An arginine stands among the leucines and isoleucines of one target helix, a positive charge on an otherwise largely nonpolar stretch of the binding site. The target is an HTH gntR-type domain-containing protein from Magnetospirillum, possibly a single domain of it, and the binder is a 63-residue minibinder. Nothing here is measured in an experiment: structures and binding effects alike are computational predictions.

Target sequence: MTLAEQVALQLAIEIVTGSLLPGARLDEKVQSARLRVSRTPLREALCQLTSMGLAHSRSHCGVFVVDGAGLALLQAVEELIGARLSVHLAQATPDERRQTANAILAGGDWGARLMRGSHNPILSRIGLTLWQIFDAIARVEQAGAVRASLAKAVEDGDGERGRIALRAYLSAVSGCVEGARAA

Starting binder: PTKAQAEFTVKSKLLHRDVKAYLSALENSDDPEEIERAGDRLEAMFDSWWAQYRIVKEEAANQ

Folding the sequences together gives this model.
């Protein structure tokens, strides 16, 4: 494990345990002095944290701790469902798109159906499990209008609108964005 | 958060990274061995993540 990887792991643990608070700035000079490492491995570690979704860059001035402990699960589900939806929209007949749209409107097991239809055992096993856990904790009633927007995009075969609506749907169901949009 | 919850969050971030890498390999790689290695890495990470998920779930049930 490289020095940059060791630093990234240490910072990741501090972020998830709360020793580095959500929204805190990860100043290179301060962290380099605290961790007793040079700026090069630290900068590489901050890049790794950003790619992991534990930190984000704001302007040219800094890297900041991401808020929300469940964001990683939401991001993984979004990647898997988005990839499956893109393939479905590229290959499906209009009747198949309508069937998918109706399943989305019903609020049922539509994500699991997309995962099972991948014909890829790795994606099916992992995607199905992640969807089922997400769905078990989801609040479907709060996502009705967003679910309708996703279903409309799917029926129309509109990939761009579908991706936007999917992100909104998953965020609304998980409650991860409730403070940023609903409040 | 508890130590188990912190590990679960870190593993969830790593799972997301490995999902992205596997999907990218499927789409962009012409090397079957690269795709297989990315798949093996994702499966190993998923198994580690799943084990940690059960630990967190057990802690919640015991409160």
């Amino acid at each position: 494990m490289t020095l940059a990887e060791q630093v990234a792991l240490q910072l990741a643990i501090e972020i998830v345990t709360g020793s580095l608070l959500p929204g805190a700035r990860l100043d290179e000079k301060v962290q380099s002095a605290r961790l007793r490492v040079s700026r090069t491995p630290l900068r590489e570690a901050l890049c790794q944290l950003t790619s992991m979704g534990l930190a984000h860059s704001r302007s040219h001035c800094g890297v900041f701790v991401v808020d929300g402990a469940g964001l990683a699960l939401l991001q993984a589900v979004e990647e898997l469902i988005g990839a499956r939806l893109s393939v479905h929209l590229a290959q499906a007949t209009p009747d198949e798109r309508r069937q998918t749209a109706n399943a989305i409107l019903a609020g049922g097991d539509w994500g699991a159906r997309l995962m099972r239809g991948s014909h890829n055992p790795i994606l099916s096993r992992i995607g199905l499990t992640l969807w089922q856990i997400f769905d078990a904790i989801a609040r479907v009633e709060q996502a009705g209008a967003v679910r309708a927007s996703l279903a409309k995009a799917v029926e129309d075969g509109d990939g761009e609108r579908g991706r936007i609506a999917l992100r909104a749907y998953l965020s609304a169901v998980s409650g991860c964005v409730e403070g940023a949009r609903a409040a | 958060p508890t130590k188990a919850q912190a590990e679960f969050t870190v593993k969830s971030k790593l799972l997301h990274r490995d999902v992205k890498a596997y999907l990218s390999a499927l789409e962009n790689s012409d090397d079957p061995e690269e795709i297989e290695r990315a798949g093996d890495r994702l499966e190993a990470m998923f198994d580690s993540w799943w084990a940690q998920y059960r630990i967190v779930k057990e802690e919640a049930a015991n409160q």

The binder meets the target with two helices. On helix 1, Val19 and Leu23 lie against the target's Leu80, while Tyr22 hydrogen-bonds to the target's Asn120. On helix 2, Leu42, Phe46, Trp49 and Trp50 follow the target helix from Ile122 to Ile133, and Glu43 and Asp47 form salt bridges with its arginine, Arg125. Each trial makes replacements in the binder and is compared with the reference, the best design up to that point.

Trial 1 is E43M, which pushes predicted binding downward. The binder's Glu43 rests against the target's Ile122 and pairs with Arg125. Methionine still touches both and reaches Ile126 too, but it has no charge to offer the arginine. The added nonpolar contact apparently does not pay for the lost salt bridge, and the starting design remains the reference.

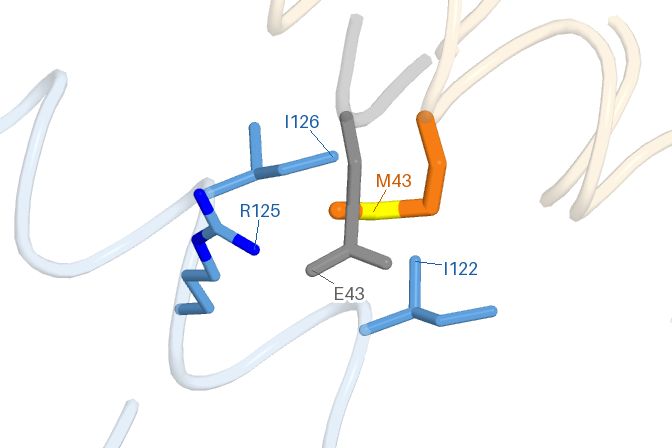
E43M beside the target's Ile122, Arg125 and Ile126, with the old side chain in gray, the new one in orange and target residues in blue. In every panel, a dashed line is a polar contact in that particular model; the text goes by what most predictions agree on, which may be fewer bonds.

Trial 2 combines G39R and L42R, which probably leave the binder holding the target far less tightly, according to the prediction. In the reference, Gly39 only grazes the target's Ile122, and Leu42 sits against Ile122 and Ile126. The variant has no reliable placement, so its contacts cannot be read. Two long, positive side chains plausibly suit this nonpolar patch near Arg125 poorly, but the blame cannot be divided between them. Neither is kept.

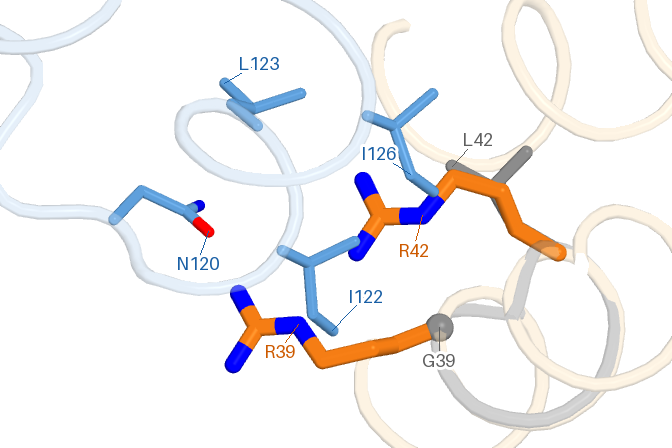
G39R and L42R, with the variant laid onto the earlier design's pose, near the target's Asn120, Ile122, Leu123 and Ile126.

Trial 3 combines A6R and V19I, and against the reference the computed outcome is positive for binding. Both are on helix 1. Ala6 touches the target's Val16, whereas Arg6 finds no lasting partner. Val19 touches Leu80, and isoleucine, one carbon larger, keeps that contact while extending to Ala76 and Glu79. Fuller packing at position 19 is a reasonable explanation, though neither replacement is tested alone. Both enter the reference.

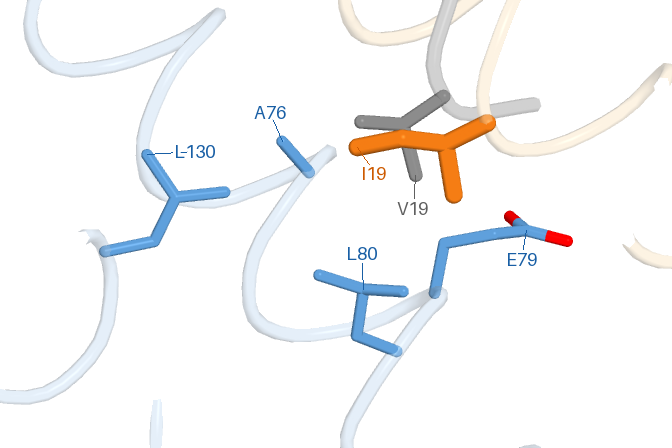
V19I with the target's Ala76, Glu79, Leu80 and Leu130.

Trial 4 is E43G, which in the model appears to compromise binding. Without a side chain, position 43 loses its contact with the target's Ile122 and its salt bridge, and merely brushes Arg125. Glycine also tends to destabilize helices. Since methionine falls short here too, the shared loss of negative charge is the simplest reading. Glu43 stays.

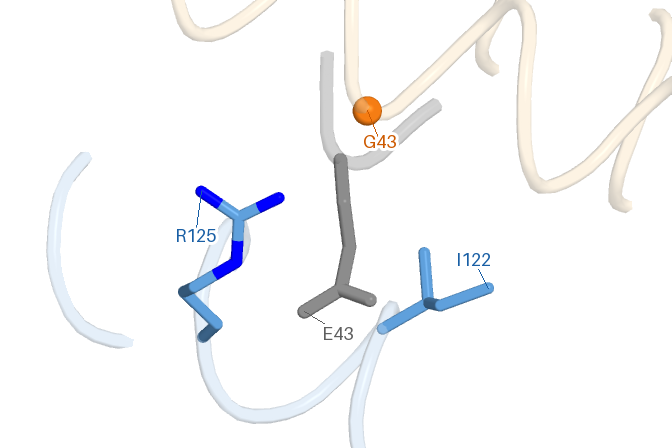
E43G next to the target's Ile122 and Arg125.

Trial 5 is W50K, and predicted engagement of the target wanes. Trp50 on helix 2 lies against the target's Thr129. Lysine gives up that contact and brings a positive charge close to Arg125, and the binder shifts position. Repulsion and the loss of a broad aromatic surface may both contribute. The replacement is dropped.

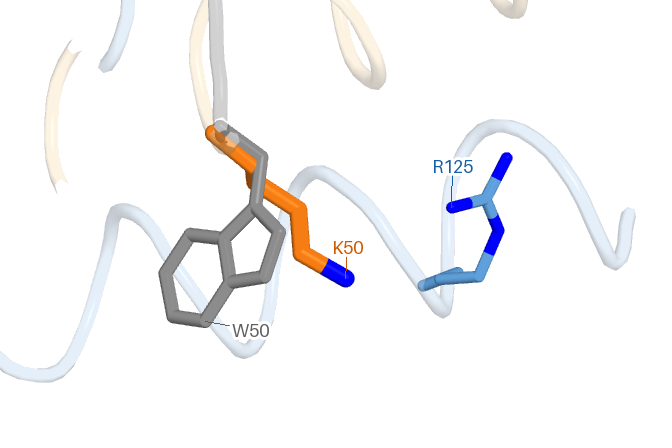
W50K near the target's Arg125, with the old binder laid onto the new pose.

Trial 6 is P1I, which moves predicted binding essentially nowhere. Pro1, at the binder's nonhelical tip, skims the target's Leu21, and isoleucine skims Pro22 instead. Trading one marginal contact for another seems to matter little, and the reference is unchanged.

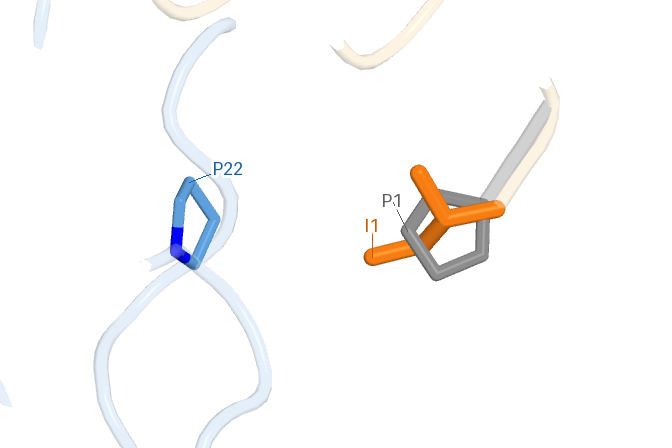
P1I by the target's Pro22, with the old binder laid onto the new pose.

Trial 7 is L23Y, and the binder is expected to hold the target less tightly. In the current reference, Leu23 fits among the target's Glu79, Ala83 and Leu123. Tyrosine retains these neighbors and adds Leu80, so the contacts alone do not explain the decline. A rigid ring with a polar tip may fit this spot less comfortably than leucine does. Leu23 stays.

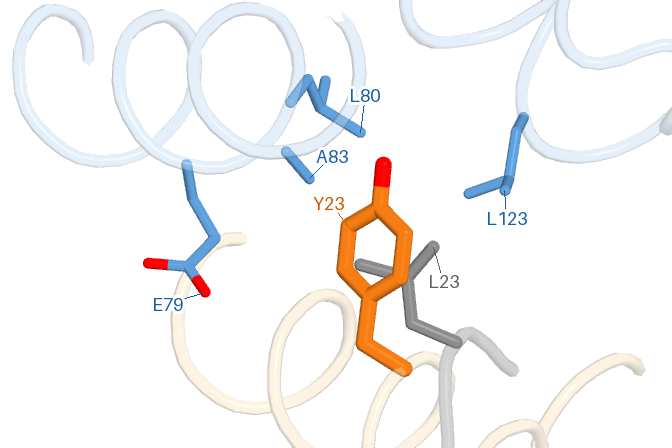
L23Y among the target's Glu79, Leu80, Ala83 and Leu123.

Trial 8 combines G39N and F46M, and the computed outcome is strongly negative for binding. In the reference, Gly39 lies just within reach of the target's Ile122, while Phe46 covers Arg125, Ile126 and Thr129. The variant cannot be placed with confidence. Methionine may be a poor substitute for the flat ring, or asparagine may crowd position 39. Both variants that alter Gly39 fare badly, but each carries a second replacement, so the cause stays open. The pair is discarded.

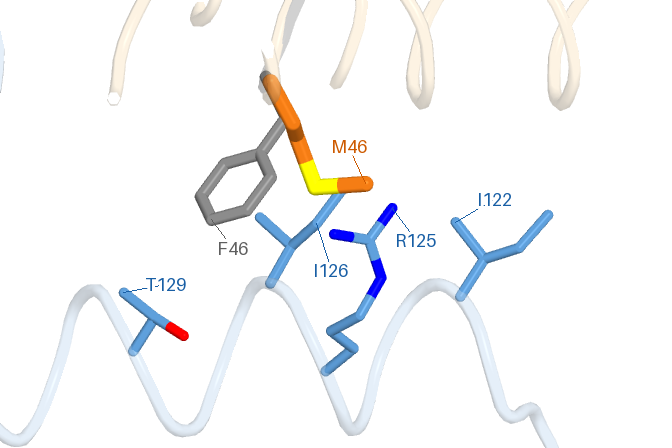
F46M, with the variant laid onto the earlier design's pose, beside the target's Ile122, Arg125, Ile126 and Thr129.

Trial 9 is W49L, which appears to compromise modelled binding severely. Trp49 spans the target's Leu130 and Ile133, whereas the smaller leucine keeps no consistent contact. The binder moves, its Leu15 leaving Leu130 and its Tyr53 leaving Ile133. This suggests that the large indole ring anchors a nonpolar cluster involving both binder helices, a job for which hydrophobicity alone is not enough. Trp49 is retained.

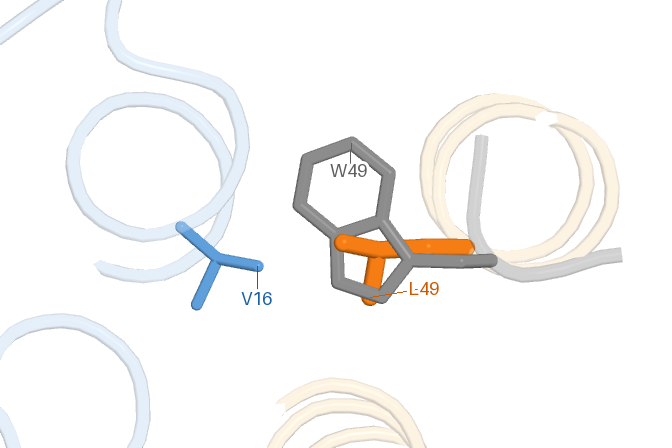
W49L with the target's Val16, the old binder laid onto the new pose.

Trial 10 is Y22H, and computed engagement of the target weakens. Tyr22 hydrogen-bonds to the target's Asn120 and lays its ring against Ile122 and Leu123. The shorter, more polar histidine holds none of these steadily. As the binder shifts, its Leu26 meets Asn120 and Leu123 and its Glu27 meets Leu123, but Ile19 loses Glu79 and Leu42 loses Ile122. The new contacts seem unable to make up for the tyrosine, which stays.

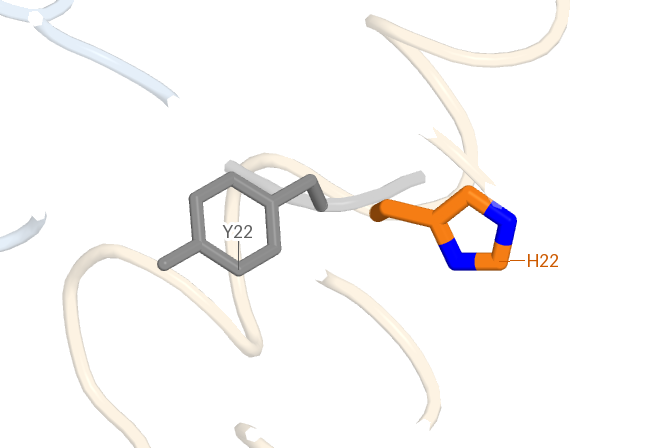
Y22H, with the old binder laid onto the new pose and no target residue close enough to be drawn.

Trial 11 is F8Y, which pushes predicted binding upward. Phe8, early in helix 1, touches the target's Ala69, and tyrosine does the same. No new contact accounts for the gain. The hydroxyl may simply suit a partly exposed position better than a bare phenyl ring. Tyr8 joins the reference.

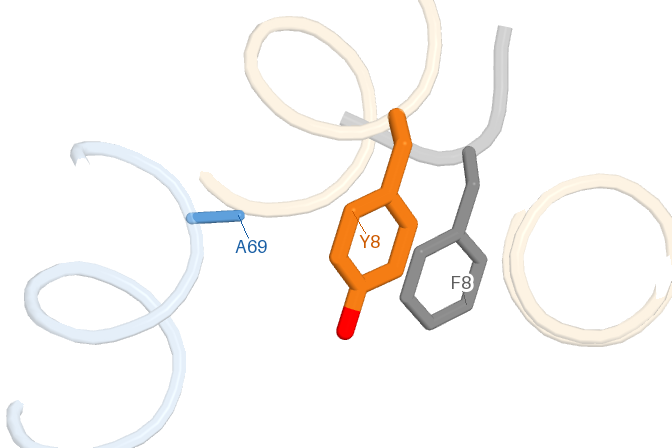
F8Y against the target's Ala69.

Trial 12 is L15F, which probably loosens the binder's modelled hold on the target. Leu15 touches the target's Leu130, and phenylalanine adds Ala76 and Ile126, but the binder moves. Its Tyr8 gains a hydrogen bond to the backbone of Ala69 and a contact with Ala72, and its Tyr53 reaches Ala69. Meanwhile Thr9 loses Ala69 and Trp49 loses Ile133. The larger ring may be displacing better packing nearby, including that of the tryptophan. Leu15 stays.

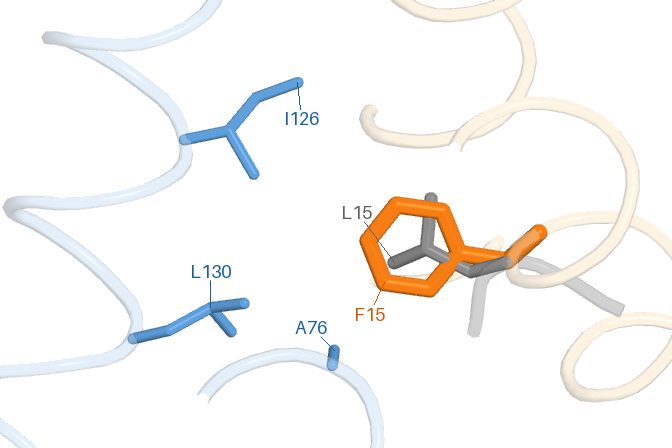
L15F among the target's Ala76, Ile126 and Leu130.

Trial 13 is L26I, and compared with the reference the computed outcome is negative for binding. Either side chain makes only glancing contact with the target's Asn120 and Leu123, so the interface offers no clear explanation. Isoleucine branches next to the backbone and may sit less well in helix 1. It is not carried forward.

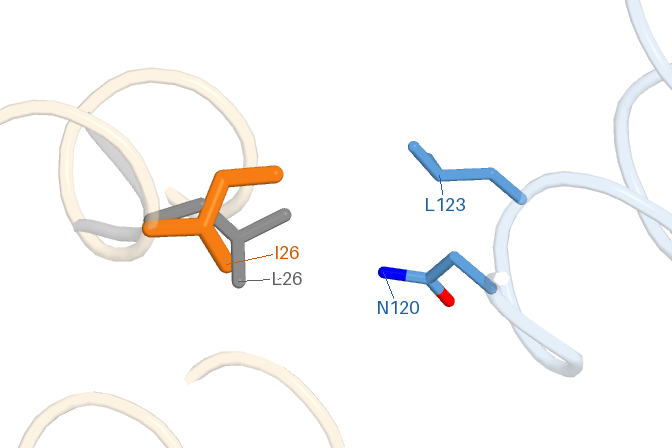
L26I near the target's Asn120 and Leu123, with the old binder laid onto the new pose.

Trial 14 is Y53R, which in the prediction appears to boost binding. Tyr53 on helix 2 rests on the target's Ile133. Arginine preserves that contact and adds a hydrogen bond to the backbone of Ala183, the last residue of the target sequence shown. A long nonpolar stem with a hydrogen-donating tip can serve both partners, which likely explains the gain. Arg53 enters the reference.

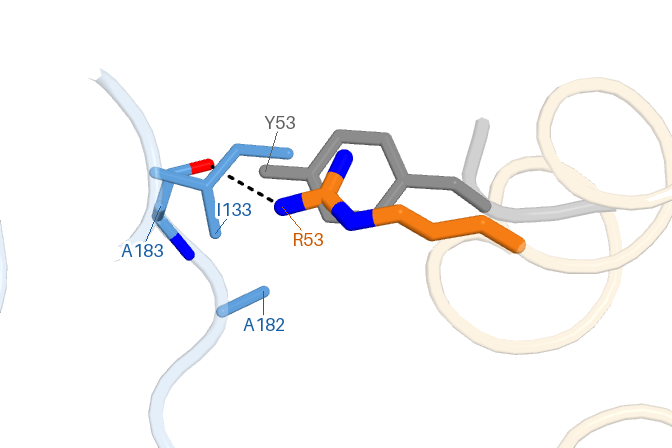
Y53R with the target's Ile133, Ala182 and Ala183.

Trial 15 is L23F, and predicted engagement of the target falls sharply. Leu23 now contacts the target's Glu79, Leu80, Ala83 and Leu123. Phenylalanine loses Glu79, and the binder shifts. With tyrosine also unfavorable here, the ring itself seems a poor fit, although the contacts do not show why phenylalanine costs so much. The reference stands.

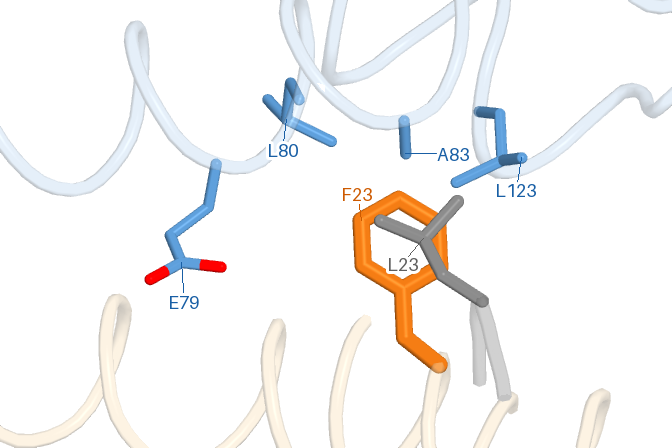
L23F among the target's Glu79, Leu80, Ala83 and Leu123.

Trial 16 is L23I, which pushes expected binding downward. Isoleucine keeps the target's Glu79, Leu80 and Ala83 but no longer reaches Leu123. It is an isomer of leucine, so the results at this position together suggest that shape matters as well as size: leucine bridges two target helices in a way that neither a ring nor an earlier branch matches. Leu23 stays.

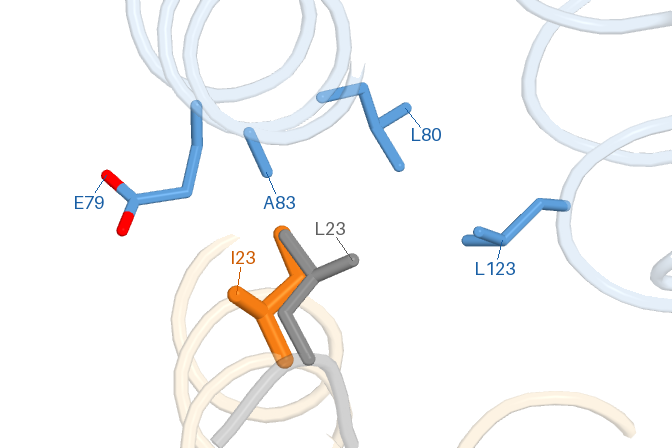
L23I beside the target's Glu79, Leu80, Ala83 and Leu123.

The best design overall is the reference from trial 14, carrying A6R, F8Y, V19I and Y53R. It is predicted to bind far better than the start, and its interface is modelled with confidence.

Final binder: PTKAQREYTVKSKLLHRDIKAYLSALENSDDPEEIERAGDRLEAMFDSWWAQRRIVKEEAANQ

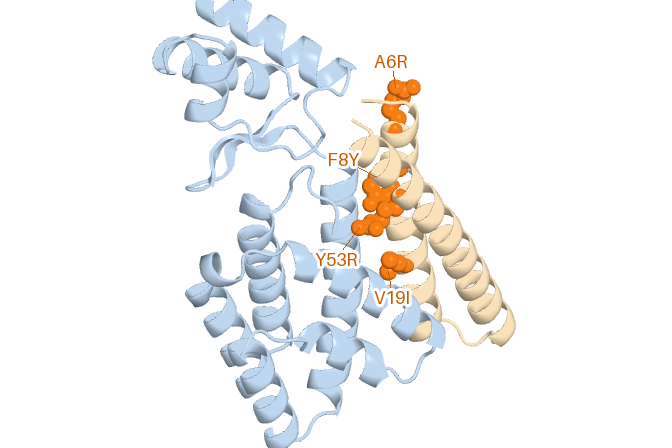
The whole final complex, with the target in pale blue, the binder in pale orange and the side chains that differ from the start as orange spheres.

For this target, the predictions favor a closely fitted nonpolar core with a few well-placed polar groups. On binder helix 1, they favor leucine at 15 against the target's Leu130, leucine at 23 between Leu80 and Leu123, and tyrosine at 22 to hydrogen-bond with Asn120. Tyrosine is preferred to phenylalanine at 8, and leucine to isoleucine at 26. Isoleucine at 19 fits along Ala76, Glu79 and Leu80, though its support comes only jointly with Arg6.

On helix 2, they favor large aromatic side chains: tryptophan at 49 over the target's Leu130 and Ile133, and tryptophan at 50 by Thr129. The target's Arg125 is best met by negative charge, supplied by Glu43 alongside the untested Asp47, while arginine at 53 reaches the backbone of Ala183. Gly39, Leu42 and Phe46 are prudent to keep, although their individual roles are unresolved. The changes to avoid are removing the acid at 43, placing positive charge near Arg125, shrinking the side chains at 22 or 49, and putting rings at 15 or 23, even where they add contacts.